Editing a nanobody against a Carnobacterium endonuclease VII domain protein

The nanobody covered a patch of strands, loops and a little helix, where nonpolar and aromatic side chains lay among polar and charged ones. This surface belonged to a T4 recombination endonuclease VII dimerisation domain-containing protein from Carnobacterium. Nothing was tested at the bench, and all structures and changes in binding were computed.

Target sequence: MIVKVKDMPVSYEGERYEKGKELEIKKEYHNDALFLVVKETSDIDKPEDLNKLKKEELQALLDEKGIEYEAEAAKKDLLVLLEDAK

Starting nanobody: QVQLQESGGGLVQAGGSLRLSCAASGGTFRIKIIGWFRQAPGKEREFVAASNWNVDLTYYADSVRGRFTISRDNAKNTVYLEMNSLKPEDTAVYYCAAATNRNINPYNPAEWDFWGQGTQVTVSS

The predicted pose of the binder on its target:
Amino acid sequence: MIVKVKDMPVSYEGERYEKGKELEIKKEYHNDALFLVVKETSDIDKPEDLNKLKKEELQALLDEKGIEYEAEAAKKDLLVLLEDAK
Amino acid sequence: QVQLQESGGGLVQAGGSLRLSCAASGGTFRIKIIGWFRQAPGKEREFVAASNWNVDLTYYADSVRGRFTISRDNAKNTVYLEMNSLKPEDTAVYYCAAATNRNINPYNPAEWDFWGQGTQVTVSS
Repeated sequence: MIVKVKDMPVSYEGERYEKGKELEIKKEYHNDALFLVVKETSDIDKPEDLNKLKKEELQALLDEKGIEYEAEAAKKDLLVLLEDAK
Repeated sequence: QVQLQESGGGLVQAGGSLRLSCAASGGTFRIKIIGWFRQAPGKEREFVAASNWNVDLTYYADSVRGRFTISRDNAKNTVYLEMNSLKPEDTAVYYCAAATNRNINPYNPAEWDFWGQGTQVTVSS
């Protein structure tokens, strides 16, 4: 997602962002006190980004797409289901 | 139960430096944000600095910007506050604090879930 620094400057991944600067972050790192949302973006469309997701996040994507999976399915199997849905 | 233990406080001359440590134990996987507050006599507890636990995202109160640096050592479950160019106005009890929710107002002490006992920092002129 693309966000703008509200008031308190941040340092993110070794770079400093002052008030009013835009940066791309993962949605899970958003903080309403630090950032304004400029644009919702999906980095999950990239295959490499899917491999970085936790099992619970992969399950949430499958739920959003309406794809059934076993509750006990391993991360590897969840990744296959998402790749097949492309 | 998350427990926080500060160390490294003391007496220092103005212009000097100190490094505070905060050792975290007990269910540290729950921590999303860890940081520092301070409280001078007769004043409210005020935010100093914070870091996300698992990502390099840090931020500071304006009063310490450019002088203080927060860092962490994940192998030791420890966060540090390096304080440089210290001023008498920095005299306070410094508290380590942790939150289990990443989306909090960092200025609000009530949104932080765990607190250390505090360590005294005294800056003399």

Residues were numbered sequentially along each chain, without an antibody numbering scheme. Every edit was made to the nanobody, and each design was built on and compared with the best so far, called the working design.

The first design combined D56→S and Y59→D in CDR2. D56 had hydrogen-bonded to the backbone of target E13 and G14, and Y59 had rested on target M8, V10 and L34. This was a far poorer predicted binder, with no reliable placement on the target. A charge beside three nonpolar residues was a plausible cause, though the edits were not separated.

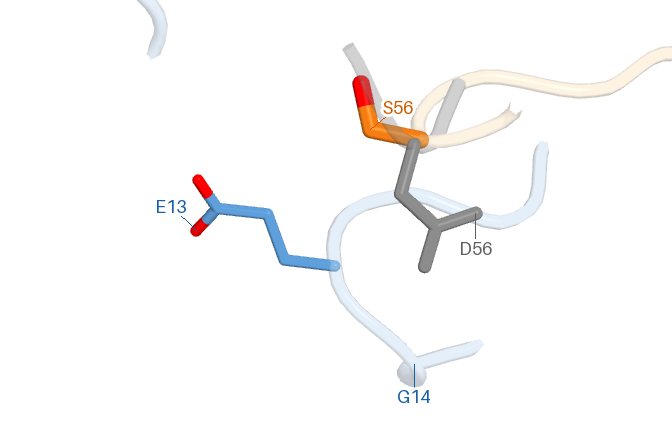
D56→S overlaid on the earlier pose near target E13 and G14, with the old side chain gray, the new one orange and target residues blue. Only one of the repeated predictions is pictured each time, with dashes for its possible hydrogen bonds; some don't hold up in repeat predictions, and the text doesn't count them.

Y59→R came next, with P106→V in CDR3, where the proline had only grazed target M8 and A33. Predicted binding fell sharply, and the pose was uncertain. Arginine may have suited the nonpolar patch badly, or the loop may have needed proline's rigidity.

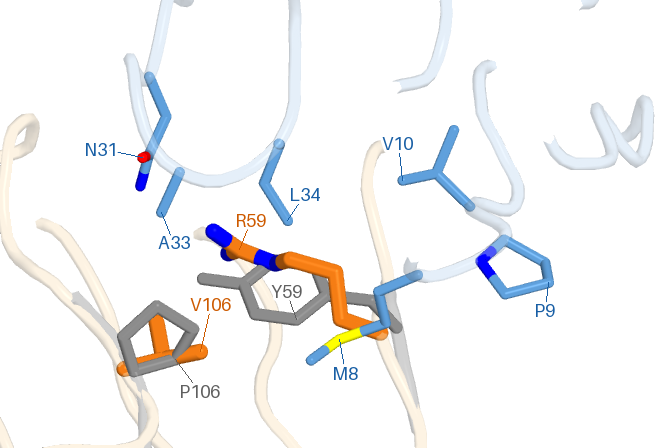
Y59→R and P106→V overlaid on the earlier pose, near target M8, V10, A33 and L34.

N54→P changed a residue with no consistent target contact, and T58→E changed one whose backbone paired with that of target S11. The pair gave a poorer predicted binder that could not be placed with confidence. Proline restricts the backbone and might have distorted CDR2, but neither edit was tested alone.

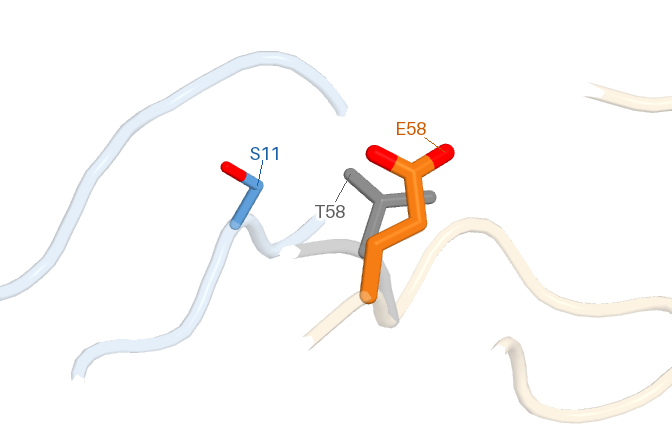
T58→E beside target S11.

L57→R replaced a leucine nestled against target V10, Y12 and F35, while Y59→F removed the hydroxyl from the tyrosine lying on M8, V10 and L34. The result was a much poorer predicted binder, without a dependable pose. Since phenylalanine kept the ring, a charge in the leucine's hydrophobic site seemed the likelier problem.

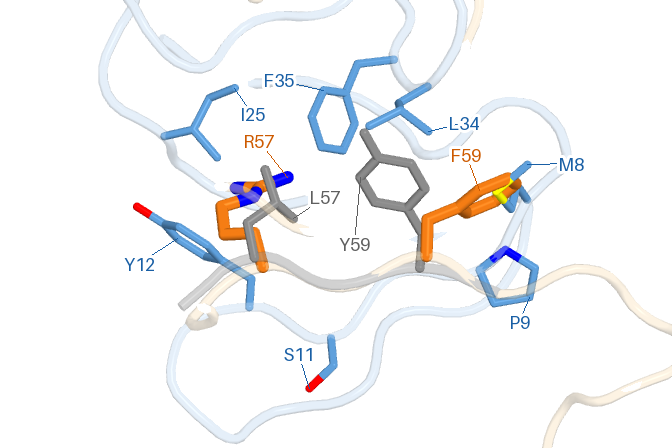
L57→R and Y59→F overlaid on the earlier pose, near target M8, Y12, L34 and F35.

The same leucine was changed by L57→F, together with V55→G at a valine that had leaned on target Y29. This design was a poorer predicted binder, and its position was unresolved. Glycine offered no side chain to cover Y29, and phenylalanine may have been too bulky for the leucine's space.

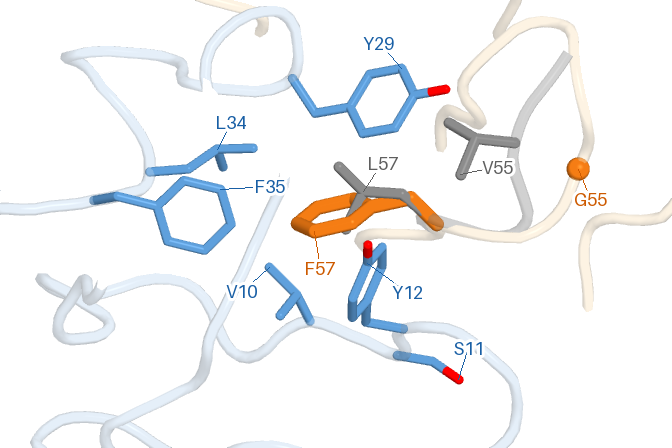
L57→F and V55→G overlaid on the earlier pose, near target V10, Y12, Y29 and F35.

D56→S, at the contact with target E13 and G14, was then paired with N103→R. The CDR3 asparagine had sat against target N31 and D32, hydrogen-bonding to both the backbone and side chain of D32. A poorer predicted binder resulted, with no trustworthy pose. Arginine complemented D32 in charge but was perhaps too long to reproduce those bonds.

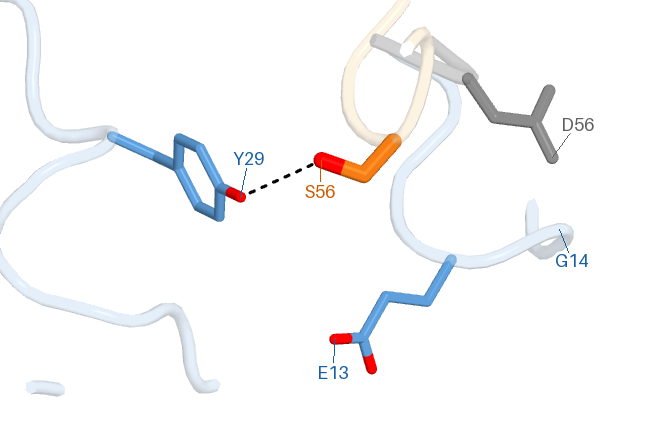
D56→S with target E13, G14 and Y29.

T58→A shortened the residue paired with target S11, and P106→M replaced the proline at the fringe of M8 and A33. Predicted binding declined, and no clear pose emerged. Alanine could still make backbone bonds, so the earlier contacts offered little explanation.

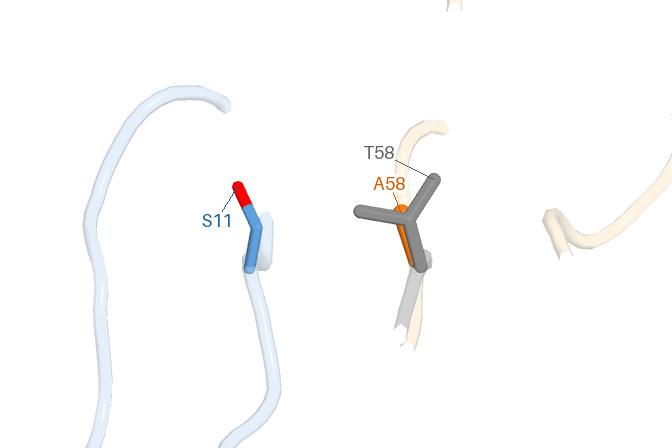
T58→A beside target S11.

D56→G removed the side chain next to target E13 and G14, while Y59→H put a smaller, more polar ring in place of the one over M8, V10 and L34. The model rated this a far poorer binder and could not settle its placement. A looser backbone or reduced nonpolar cover could have been responsible.

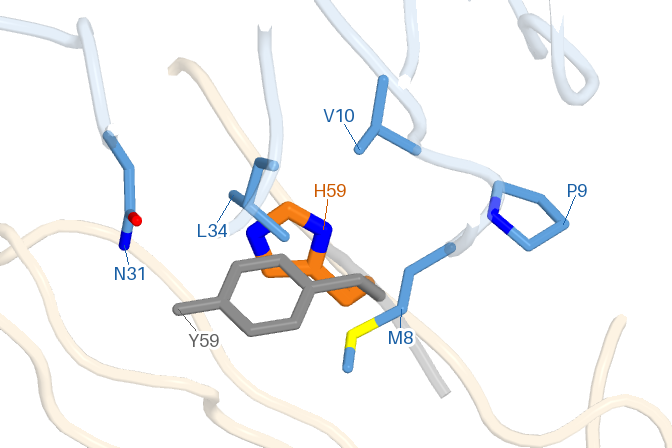
Y59→H with target M8, P9, V10, N31 and L34.

T58→E, at the S11 backbone pairing, returned alongside R102→Y in CDR3. R102 had lain against target Y29, bonded to the backbone of E28, and used its own backbone to bond to N31. This was a better predicted binder and became the working design. Y102 lay against E28 and Y29, and the S11 and N31 bonds survived. Nanobody D56 lost its side-chain contacts with E13 and G14, and framework R65 no longer rested on target R16. An aromatic neighbor may have suited Y29, although this pair alone could not assign credit.

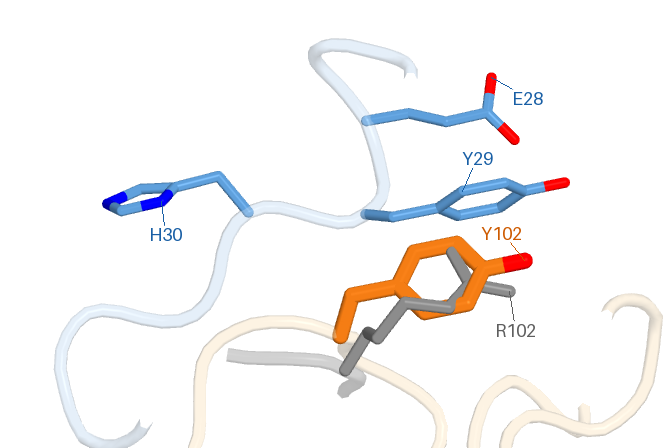
R102→Y with target E28, Y29 and H30.

Y59→N and Y107→D then replaced two tyrosines that both touched target M8, the first also reaching V10 and L34. They produced a poorer predicted binder. N59 kept M8 and L34 but lost V10, and D107 hardly reached M8. Nanobody N105 gained contact with target A33, but the small polar replacements probably left the hydrophobic patch underfilled.

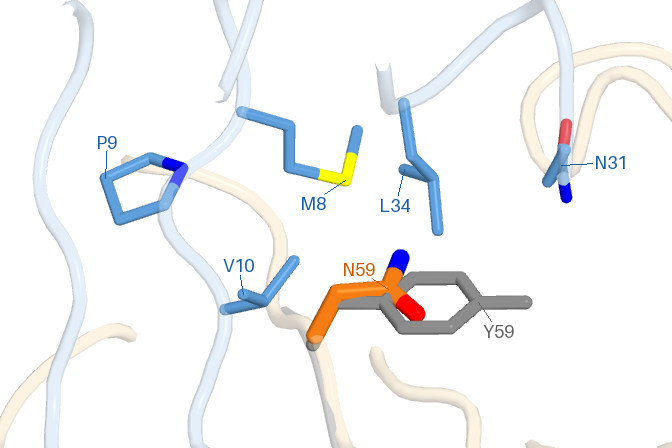
Y59→N with target M8, P9, V10, N31 and L34.

N52→W enlarged a CDR2 residue that had just brushed target Y29, and Y102→R undid the tyrosine beside E28 and Y29. The outcome was a much poorer predicted binder with no credible pose. Crowding by tryptophan and loss of the tyrosine were both possible causes.

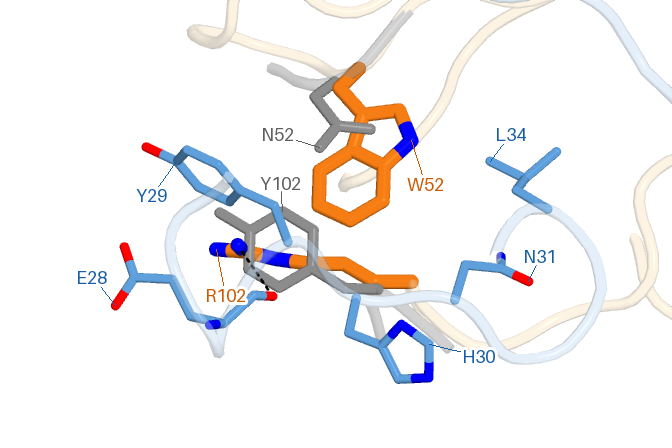
N52→W and Y102→R with target E28, Y29, H30, N31 and L34.

V55→I lengthened the side chain on target Y29, and Y107→L exchanged the ring on M8 for an aliphatic group. Together they made a better predicted binder, and both entered the working design. Each new residue kept its predecessor's partner. A closer nonpolar fit at either site could have explained the gain.

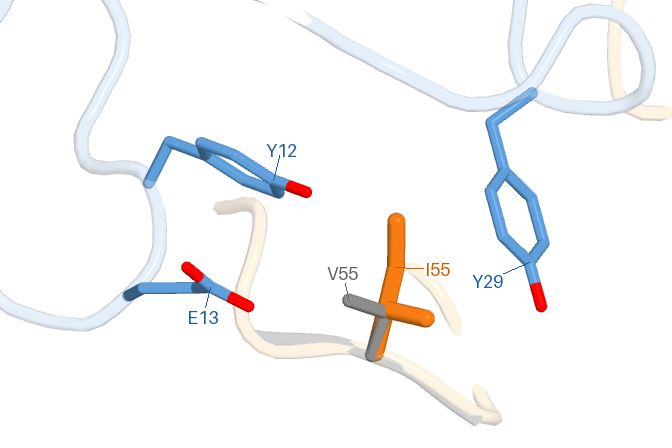
V55→I with target Y12, E13 and Y29.

I33→L was a lone edit in CDR1, at a residue in marginal contact with target N31. Predicted binding improved, so it was carried forward. L33 made no lasting contact with the target, which left the gain unexplained by the interface; an effect on packing within the nanobody was possible.

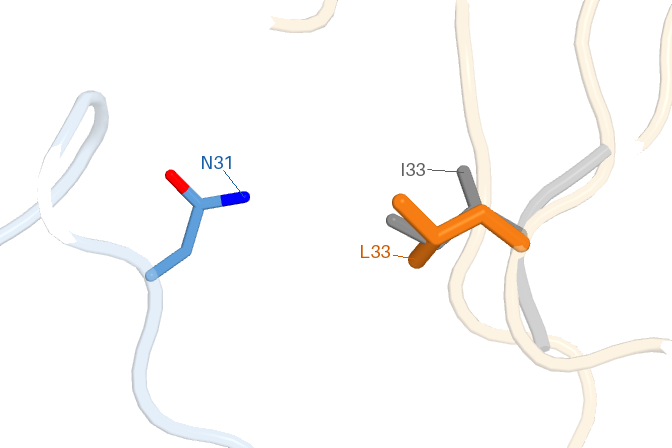
I33→L near target N31.

N54→W, at a residue now skimming target Y29, accompanied Y59→M at the M8, V10 and L34 patch. The combination was a poorer predicted binder. W54 still only skimmed Y29, and M59 lost V10, although nanobody N105 and P106 gained contact with target A33 and L34, respectively. Like asparagine, methionine missed part of the patch, suggesting that shape mattered as well as hydrophobicity.

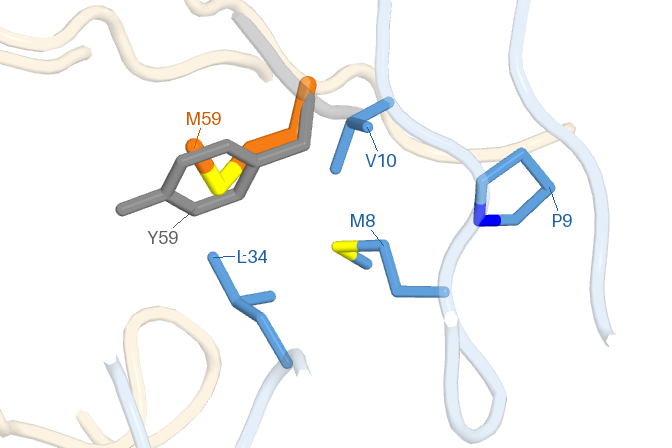
Y59→M with target M8, P9, V10 and L34.

E58→K reversed the charge at the S11 pairing, and L107→I moved the branch point of the side chain on target M8. Predicted binding was about the same, and the working design was retained. K58 kept the backbone bond, while I107 drew away from M8. D56 regained its E13 and G14 contacts, and N105 met A33. Charge at 58 seemed to matter little, unless opposing effects had cancelled.

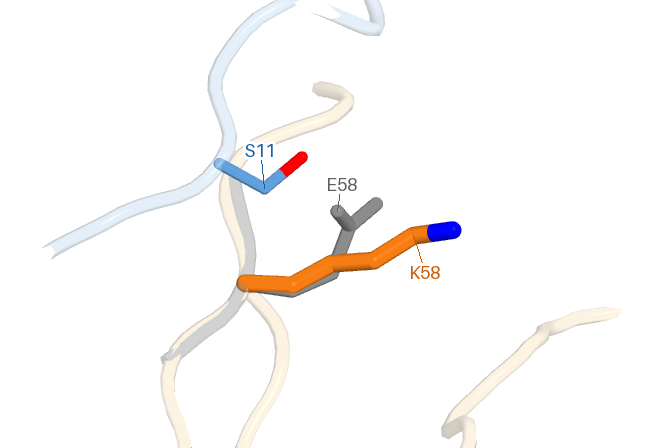
E58→K beside target S11.

Y102→V shrank the residue resting on target Y29, and N105→D added a charge at the edge of A33. This gave a poorer predicted binder. V102 still touched Y29 and bonded to N31 through its backbone, and D105 remained peripheral. Valine may have covered less of Y29, or aspartate may have been repelled by nearby target D32.

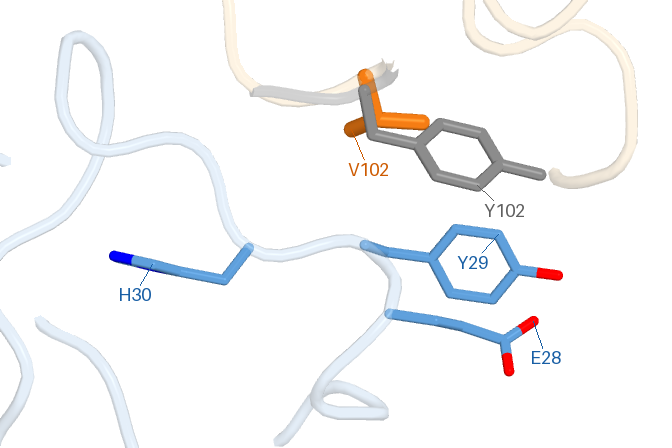
Y102→V with target E28, Y29 and H30.

Y102→R was then made alone, removing the ring from target Y29. It was a far poorer predicted binder. R102 recovered the bond to the E28 backbone and kept the one to N31, but no longer lay against Y29. Added contacts from D56 to E13 and N105 to A33 did not compensate. This isolated the value of tyrosine over arginine, probably a matter of ring packing against Y29.

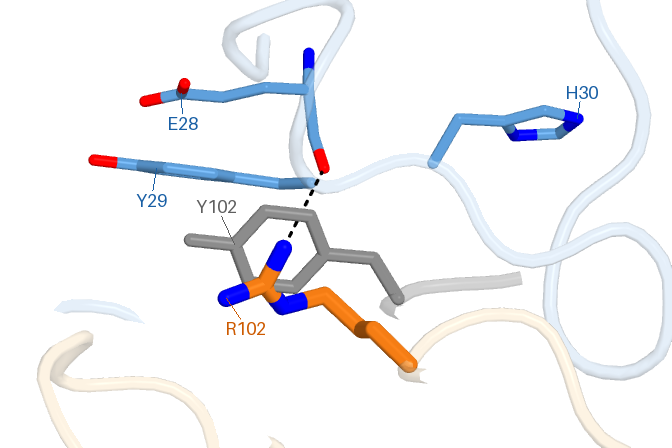
Y102→R with target E28, Y29 and H30.

N103→L replaced the asparagine that touched target N31 and bonded to D32. Predicted binding dropped steeply, and no pose was convincing. Leucine is similar in size but has no hydrogen-bonding side chain, so the amide probably mattered.

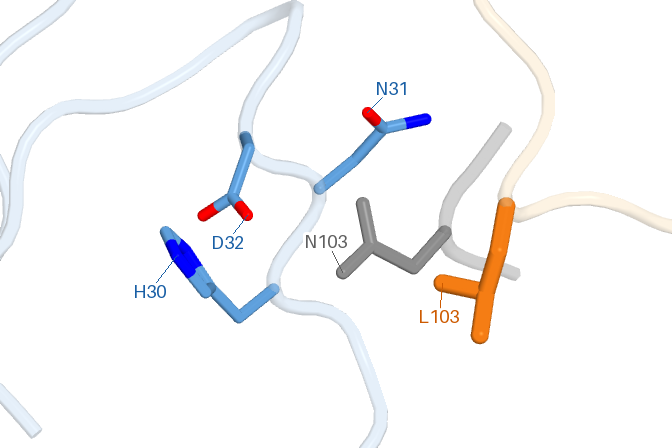
N103→L with target H30, N31 and D32.

The best design overall carried I33→L, V55→I, T58→E, R102→Y and Y107→L. It was a far better predicted binder than the starting nanobody, with a moderately confident interface.

Final nanobody: QVQLQESGGGLVQAGGSLRLSCAASGGTFRIKLIGWFRQAPGKEREFVAASNWNIDLEYYADSVRGRFTISRDNAKNTVYLEMNSLKPEDTAVYYCAAATNYNINPLNPAEWDFWGQGTQVTVSS

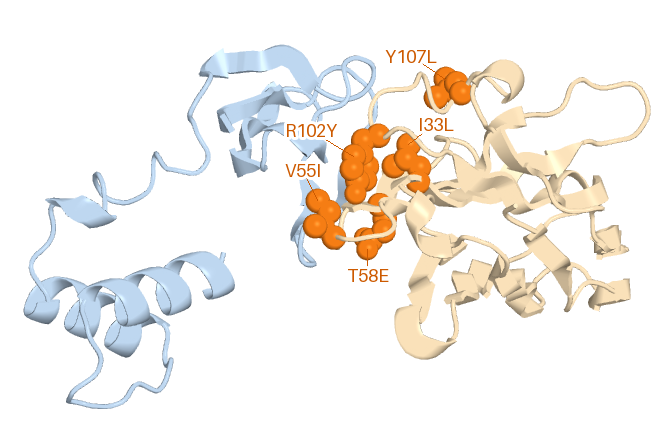
The final complex, with the target pale blue, the nanobody pale orange and side chains changed from the start shown as orange spheres.

The predictions favored nonpolar cover over much of this site: nanobody L57 against target V10, Y12 and F35, Y59 across M8, V10 and L34, F47 and L107 on M8, and I55 and Y102 on Y29. Every design that altered L57 or Y59 fared worse, though each also carried a second edit. Leucine at 33 helped without a direct contact.

Polar contacts completed the modelled interface. The backbones of nanobody D56 and E58 paired with target E13 and S11, those of Y102 and I104 bonded to N31, and N103 gripped D32. Framework R65 formed a salt bridge with target E18, though it also lay near the like-charged R16. The clearest preferences, from single edits, were for tyrosine over arginine at 102 and asparagine over leucine at 103. More tentatively, the predictions favored keeping P106 and avoiding charged or small polar side chains over the target's hydrophobic patches.